The binder covered a surface of the HPI-like protease inhibitor from Punica granatum made up of one face of a helix, the neighbouring strand edge and the loops around them. The binder was an 82-residue miniprotein.

Target sequence: MASIDNPGKSSWPELVGKNGGVAAATIIRENPNVFVEIIPPSVTMITSDYGFNRVRVFVDDCCVVTRVPTIG

Starting binder sequence: QDEFEYAYPHDPSNLSEIIIRIFEFFVDEMLKDDPKQAKYFKKLIKKDPRAFFREFRKYAKEQGMPLGMRIKDDGNMIIRRQ

Predicted complex (target, then binder):
């Protein structure tokens, strides 16, 4: 499988409404310099720090992305 | 860098249904060109999550996309290219 790198990309508005697994795969392919942290709805506490290479992907009970994945 | 070694600090035999389903979709997307292999891994994560993380990591490396994957103590899942 070929991936298309976009190492300057910092936001994935097109992934809202997609499945979180598809979103994670897309982010990993497009920007190899970030890591994805999937936040399931059962997780009630997350750190308030800023992650320079972190992309948090929030999903609902149907595994659907609910917020724009963004570096932070 | 040390927090991204593949690991499962949480008990991987107790993965939430949501995390399992996310990995199933992730596997389908990552292996969309090899649906038989995707089917094998989707069965494996349900049957033996420890084996899934070990085998899928090796498979992804062999295919030219080495990955780190782990579940944090709080239940968050982390994935990155290595």
């Amino acid at each position: 499988m070929a991936s298309i790198d976009n190492p300057g990309k910092s936001s994935w508005p097109e992934l809202v409404g997609k499945n979180g697994g598809v979103a994670a795969a897309t982010i990993i392919r497009e920007n190899p310099n970030v890591f994805v942290e999937i936040i399931p709805p059962s997780v009630t506490m997350i750190t308030s720090d800023y992650g320079f290479n972190r992309v948090r992907v929030f999903v609902d009970d149907c595994c659907v992305v609910t917020r724009v994945p963004t570096i932070g | 860098q040390d927090e991204f070694e593949y690991a499962y600090p949480h008990d991987p035999s107790n993965l939430s249904e949501i995390i399992i389903r996310i990995f199933e979709f992730f596997v389908d997307e990552m292996l969309k060109d090899d649906p038989k292999q995707a089917k094998y891994f989707k069965k494996l994560i349900k049957k033996d999550p420890r084996a899934f993380f070990r085998e899928f990591r090796k498979y992804a490396k062999e295919q030219g996309m080495p990955l780190g994957m782990r579940i944090k103590d709080d239940g968050n899942m982390i994935i990155r290219r290595q």

In the starting design, the binder's first helix lay against the target helix and the loop containing C63, while its second strand paired with the backbone of target V36 and I38. All structures and effects on binding described here were computed, and should be read as plausible estimates rather than measurements. Each variant was made from, and compared with, the best design so far.

## Variant 1: E29K

Binder E29, in the first helix, rested against target V22 and A25 and formed a salt bridge with target R29. Taken on its own, E29K was predicted to disfavor binding, and it was dropped. Lysine still reached V22 and A25, but the salt bridge disappeared, as did the contacts of binder F4 with target F35 and binder R81 with target D5. The likely cost was the replacement of an attractive charge pair with two positive residues.

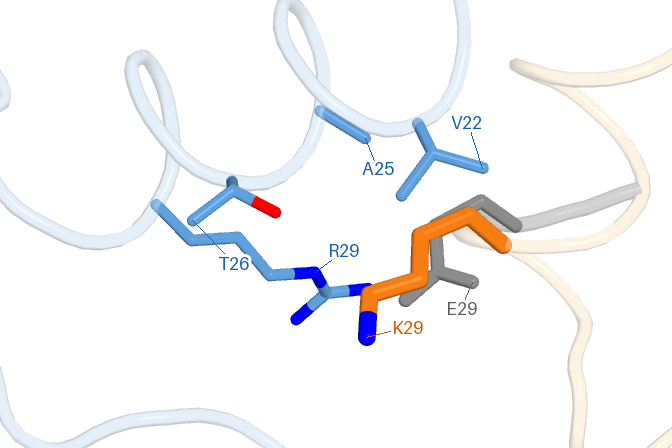
E29K beside target V22, A25, T26 and R29, with the old side chain in gray, the new one in orange and target residues in blue. Each close-up shows one of several predicted models, with close polar atoms joined by dashes; the text counts only contacts that most of the models share.

## Variant 2: D74Y+N76E

Binder loop residue D74 sat near the like charge of target E37, while N76, in the second strand, hydrogen-bonded to E37 and touched target V43. D74Y+N76E weakened predicted binding and was not kept. Neither new residue held a steady contact, and the binder shifted. Some contacts formed elsewhere, but binder K72 lost its salt bridge to E37 and binder M77 its pairing with target I38. Repulsion between the new glutamate and E37 may have contributed, although the two substitutions were not separated.

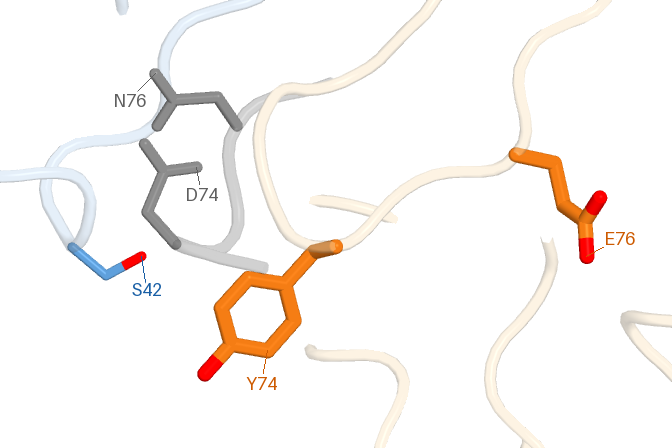
D74Y+N76E with target S42, the old binder laid onto the new pose.

## Variant 3: N76T

Binder N76, with its hydrogen bond to target E37, was next replaced alone. When N76T was tried, modelled binding rose, and this became the best design so far. Threonine touched E37 without the hydrogen bond, and binder I78 lost contact with E37, so the contacts did not explain the gain. Threonine branches at its beta carbon, a shape that favors strands, and it may have steadied the segment that paired with the target.

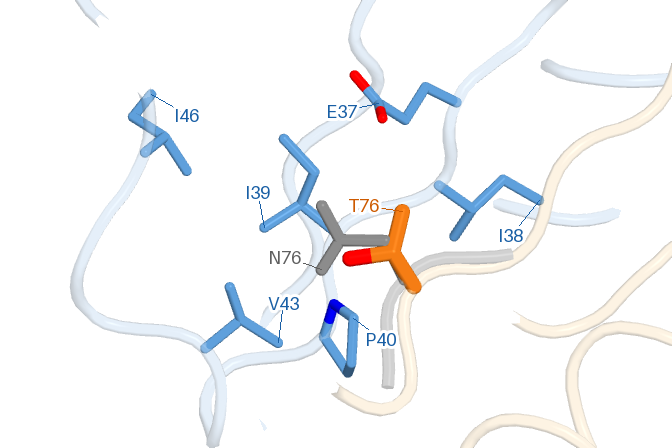
N76T among target E37, I38, I39, P40, V43 and I46.

## Variant 4: A7P+F25L

Binder A7 lay in a loop without steady target contact, and F25, in the first helix, leaned on target N19. In the A7P+F25L variant, the computed association was stronger than in the best design so far, and both substitutions were carried forward. P7 also made no steady contact, whereas L25 reached target C63 as well as N19. Binder I22 gained target G20, and binder I18 lost C63. A smaller residue at position 25 may have let the helix settle better, but a contribution from proline stiffening the loop could not be excluded.

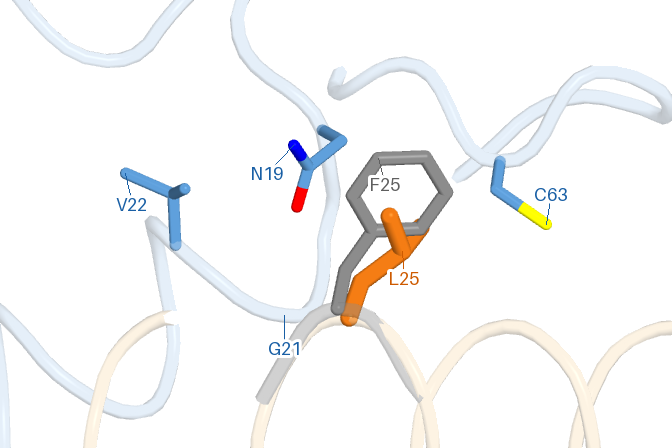
F25L beside target N19, G21, V22 and C63.

## Variant 5: K72R+R81L

Binder K72, in the first strand, formed a salt bridge with target E37, and binder R81, in the second, lay against target I28 and P32. The K72R+R81L variant roughly kept its predicted affinity and was not adopted. Arginine preserved the bridge and leucine the nonpolar contacts, so each probably did much the same job as its predecessor. Binder T76, which by then lay against target I39 and V43, exchanged them for E37.

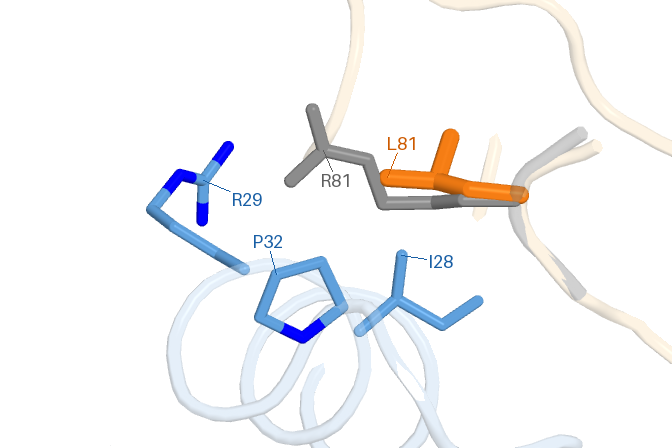
R81L beside target I28, R29 and P32.

## Variant 6: D73P

Binder D73, in the loop between the strands, had no lasting contact with the target. The modelled effect of D73P was to leave binding about as it was, and aspartate was retained. Proline made no steady contact either. Binder D74 picked up target V43, and T76 again traded target I39 and V43 for E37, rearrangements that seemed to matter little.

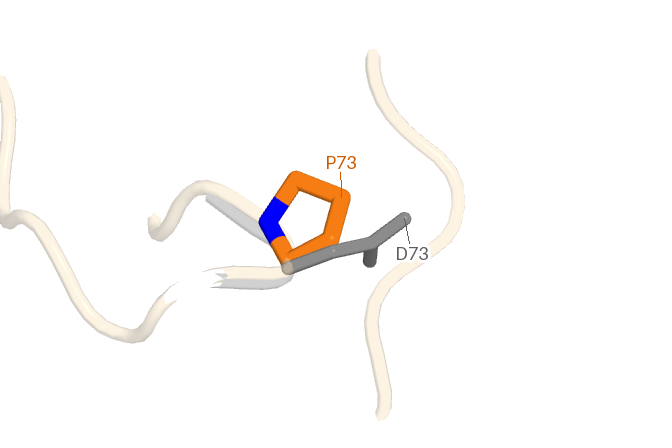
D73P, with no target residue close enough to be drawn.

## Variant 7: T76F

Binder T76 touched target I39 and V43 in the best design so far. On its own, T76F appeared to disfavor binding in the prediction, so threonine stayed. Phenylalanine touched the same two residues, and binder I78 regained target E37, leaving no lost contact to account for the result. The aromatic ring may have fitted this part of the strand less well than a compact, beta-branched side chain.

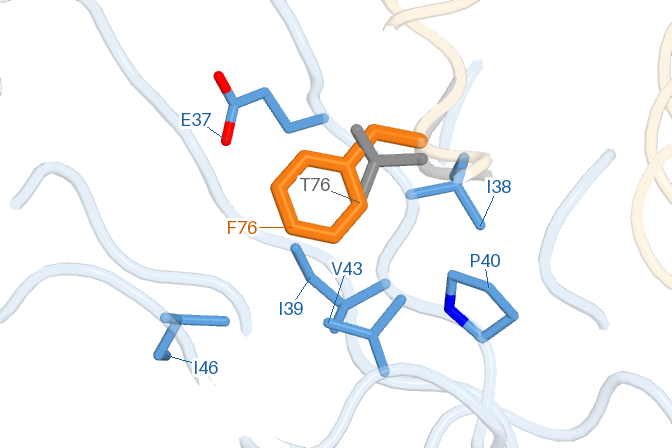
T76F among target E37, I38, I39, P40, V43 and I46.

## Variant 8: L25G

Binder L25 contacted target N19 and C63, and glycine removed its side chain altogether. L25G strengthened predicted binding and became the best design so far. G25 only grazed target N19, G21 and V22, but its neighbours gained contacts. Binder I18 returned to C63, and binder R21 formed hydrogen bonds from its backbone to N19 and from its side chain to the backbone of target C62.

Elsewhere, binder K72 lost its salt bridge, and T76 loosened from target I39 and V43. Glycine usually destabilizes a helix, so the gain suggested that clearing space for a closer fit outweighed that cost.

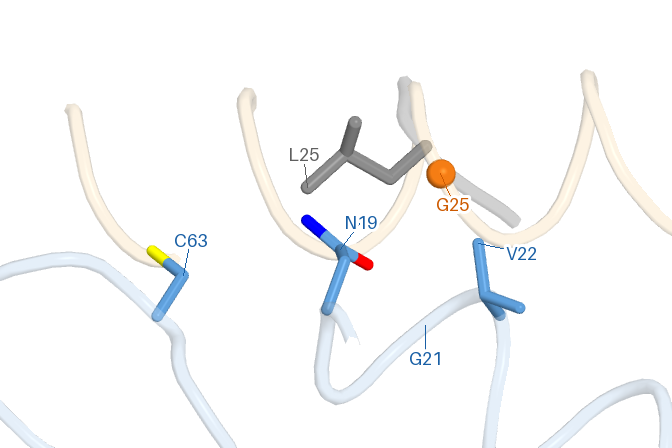
L25G beside target N19, G21, V22 and C63.

## Variant 9: I18M+I79F

Binder I18 touched target P41 and C63, while binder I79 shared a backbone hydrogen bond with target V36. When I18M+I79F was tried, computed binding held about steady, and neither substitution was kept. Methionine additionally reached target P40 and D61, and phenylalanine kept the backbone bond while adding target A24 and I38. Binder I22, however, lost target V59, so the larger side chains may have redistributed the packing without improving it.

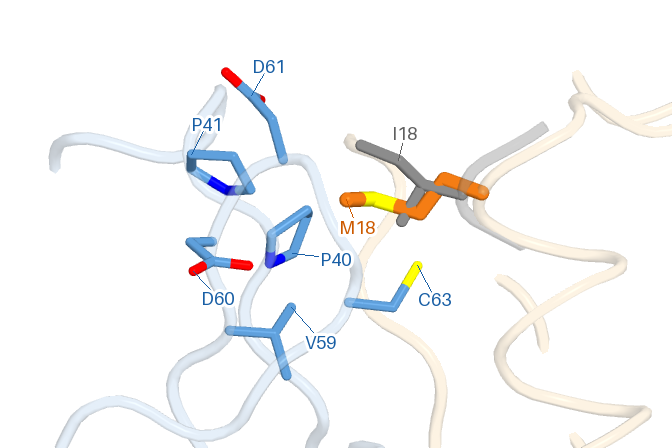
I18M near target P40, P41, V59, D60, D61 and C63.

## Variant 10: G75D

Binder G75, at the start of the second strand, made only glancing contact with target I38 and P40. In the G75D variant, predicted binding was about as strong as in the best design so far, which stayed unchanged. Aspartate brushed the same residues and apparently found no partner for its charge.

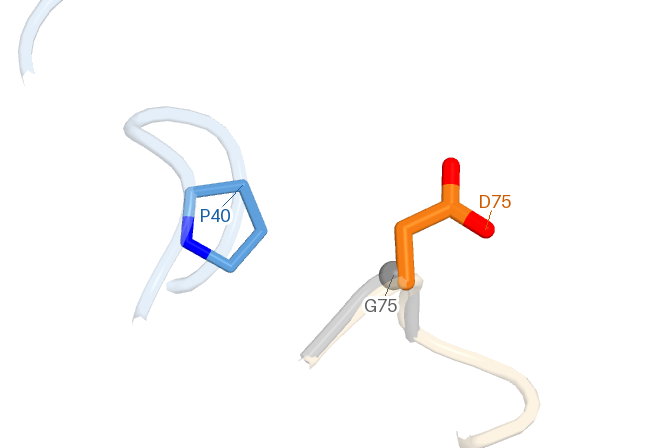
G75D beside target P40.

## Variant 11: R21E

Binder R21 lay along target C62 and C63 and hydrogen-bonded to target N19 and the C62 backbone. The R21E variant essentially kept its modelled affinity and was not carried forward. Glutamate lost the interactions with C62 but retained the C63 contact and the bond to N19. Because that bond used the binder's backbone, it could survive a charge reversal, and the arginine's own bond to C62 seemed dispensable.

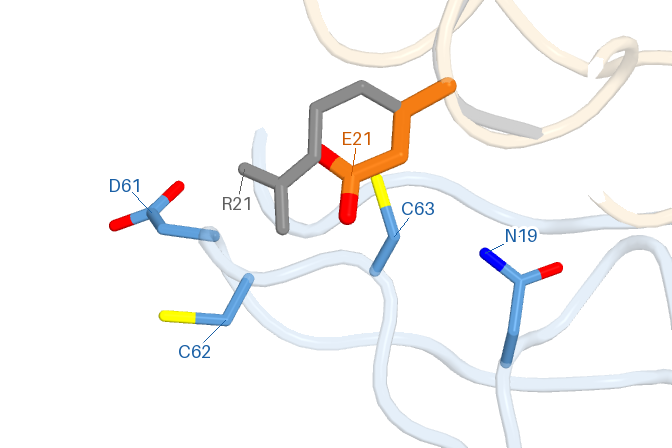
R21E near target N19, D61, C62 and C63.

## Variant 12: T76I+R81K

Binder T76 now only skimmed target E37 through P40 and V43. Binder R81 touched target I28 and P32 and hydrogen-bonded to the I28 backbone. What T76I+R81K did to predicted binding was leave it much the same, and the pair was set aside. Isoleucine settled against E37, I39 and V43, lysine kept only faint contact, and binder I79 reached I28. A gain may have offset a loss, or both substitutions may have been neutral, isoleucine being beta-branched like threonine.

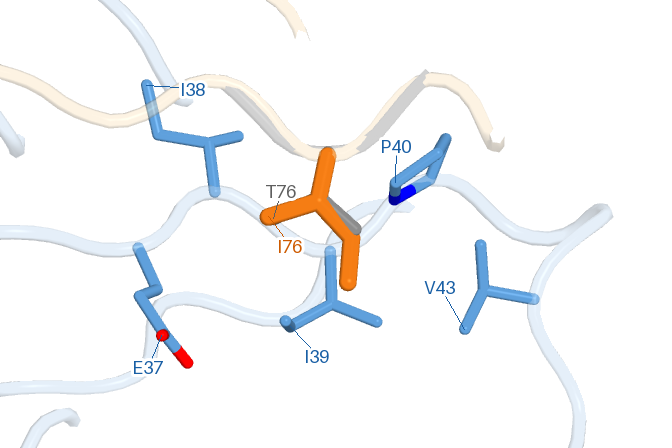
T76I among target E37, I38, I39, P40 and V43.

## Variant 13: D74M+M77I

Binder D74 touched target V43, and binder M77 lay against target I38 and paired with its backbone. Taken together, D74M+M77I appeared binding-neutral in the model and were not retained. M74 exchanged the V43 contact for a backbone hydrogen bond to target S42, while I77 preserved both interactions with I38. The strand pairing seemed to accept either hydrophobic side chain.

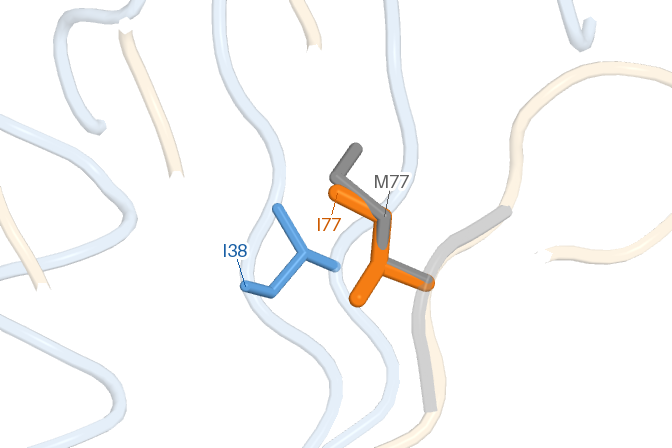
M77I beside target I38.

## Variant 14: G75S

Binder G75, in marginal contact with target I38 and P40, was here changed to serine. G75S weakened computed binding and was discarded. Serine lightly touched those residues along with target S42 and V43, and binder D74 lost its V43 contact. The contacts gave no convincing explanation: the larger aspartate had been tolerated here, and the V43 contact had been lost in D74M+M77I without a net penalty.

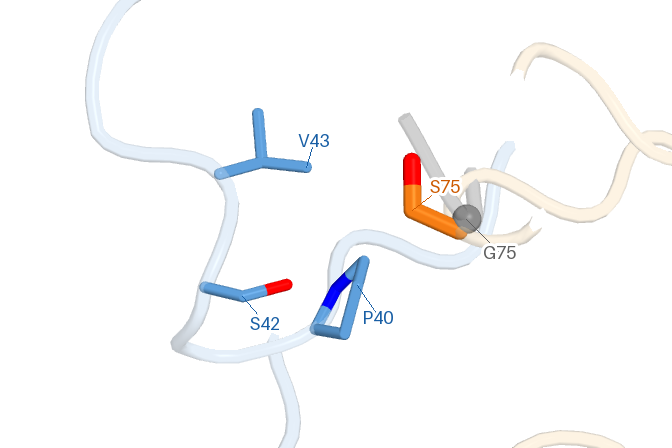
G75S near target P40, S42 and V43.

## Variant 15: R81L

Binder R81, which touched target I28 and P32 and bonded to the I28 backbone, was now changed alone. With R81L, modelled binding held roughly steady, and arginine remained in place. Leucine gave up the hydrogen bond but kept both nonpolar contacts, and binder I79 gained I28. This suggested that the position did not need a positive charge.

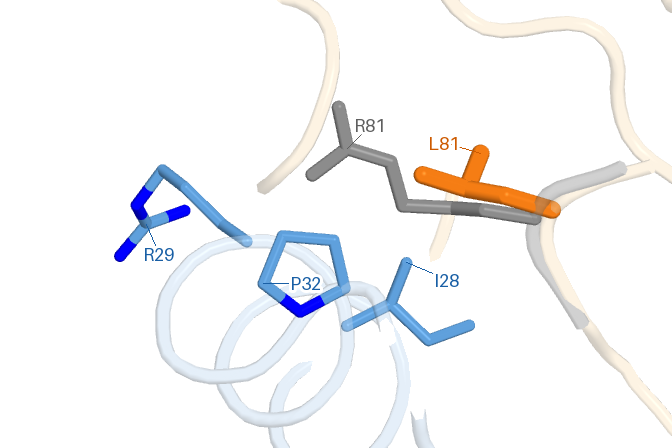
R81L alongside target I28, R29 and P32.

## Variant 16: F26W

Binder F26, in the first helix, nestled against G21, A24, A25 and I28 of the target helix. In the F26W variant, predicted binding was far weaker than in the best design so far, and phenylalanine was kept. Tryptophan retained only G21 and A25. Binder I22 lost target V59 and binder R81 lost its hold on I28, although binder I79 gained that residue. The small glycine and alanines probably formed a hollow that fitted a phenyl ring but could not take the larger indole without disturbing neighbouring contacts.

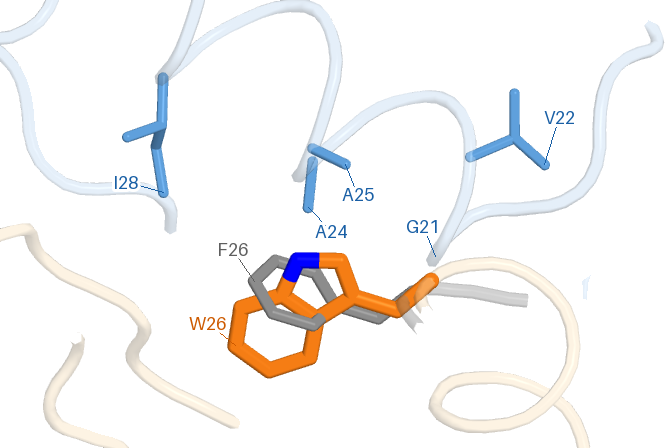
F26W against target G21, V22, A24, A25 and I28.

## Variant 17: Q63R+R81L

Binder Q63, in the third helix, had no steady target contact, while binder R81 met target I28 and P32 as before. The Q63R+R81L variant kept about the same predicted affinity and was not adopted. R63 found no stable partner, and leucine again kept the nonpolar contacts without the hydrogen bond. Target I28 gained binder I79 and lost binder F26, an exchange that apparently had little net effect.

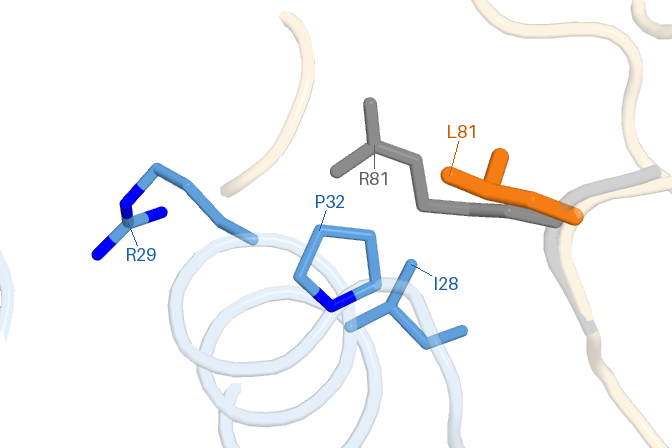
R81L with target I28, R29 and P32.

## The resulting design and the target's preferences

The best design overall was variant 8, which differed from the start by A7P+F25G+N76T. It was predicted to bind far better than the starting design, and its interface was modelled with confidence.

Final binder sequence: QDEFEYPYPHDPSNLSEIIIRIFEGFVDEMLKDDPKQAKYFKKLIKKDPRAFFREFRKYAKEQGMPLGMRIKDDGTMIIRRQ

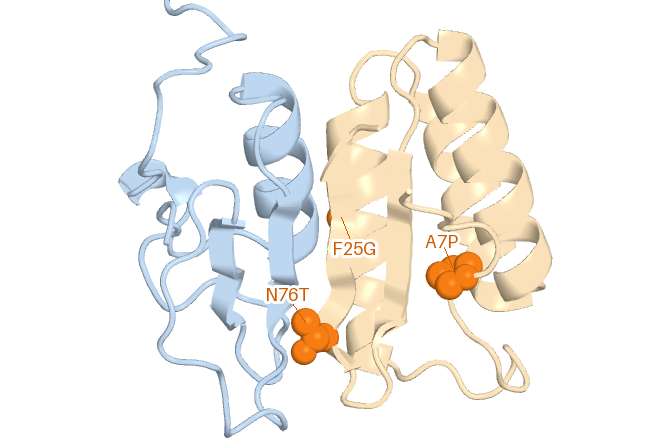
The final complex, with the target in pale blue, the binder in pale orange and the side chains that differ from the start as orange spheres.

The predictions favored a binder that combined a closely fitted helix with a paired strand. In the helix, F26 sat on the target's glycine and alanine patch, the hydrophobic I18 and I22 together covered target P41, I38, V59 and C63, and the acidic E29 paired with target R29. Position 25 fared best with no side chain. In the strand, binder positions 77 and 79 supplied backbone bonds to target I38 and V36, and kept them with the other hydrophobic residues tried. Position 76 favored a compact, beta-branched residue, and position 81 could cover target I28 and P32 with either arginine or leucine.

The predictions argued most strongly against tryptophan at binder position 26. They also disfavored lysine at 29, bulk at 25, phenylalanine at 76, the D74Y+N76E pair and, for reasons that remained unclear, serine at 75.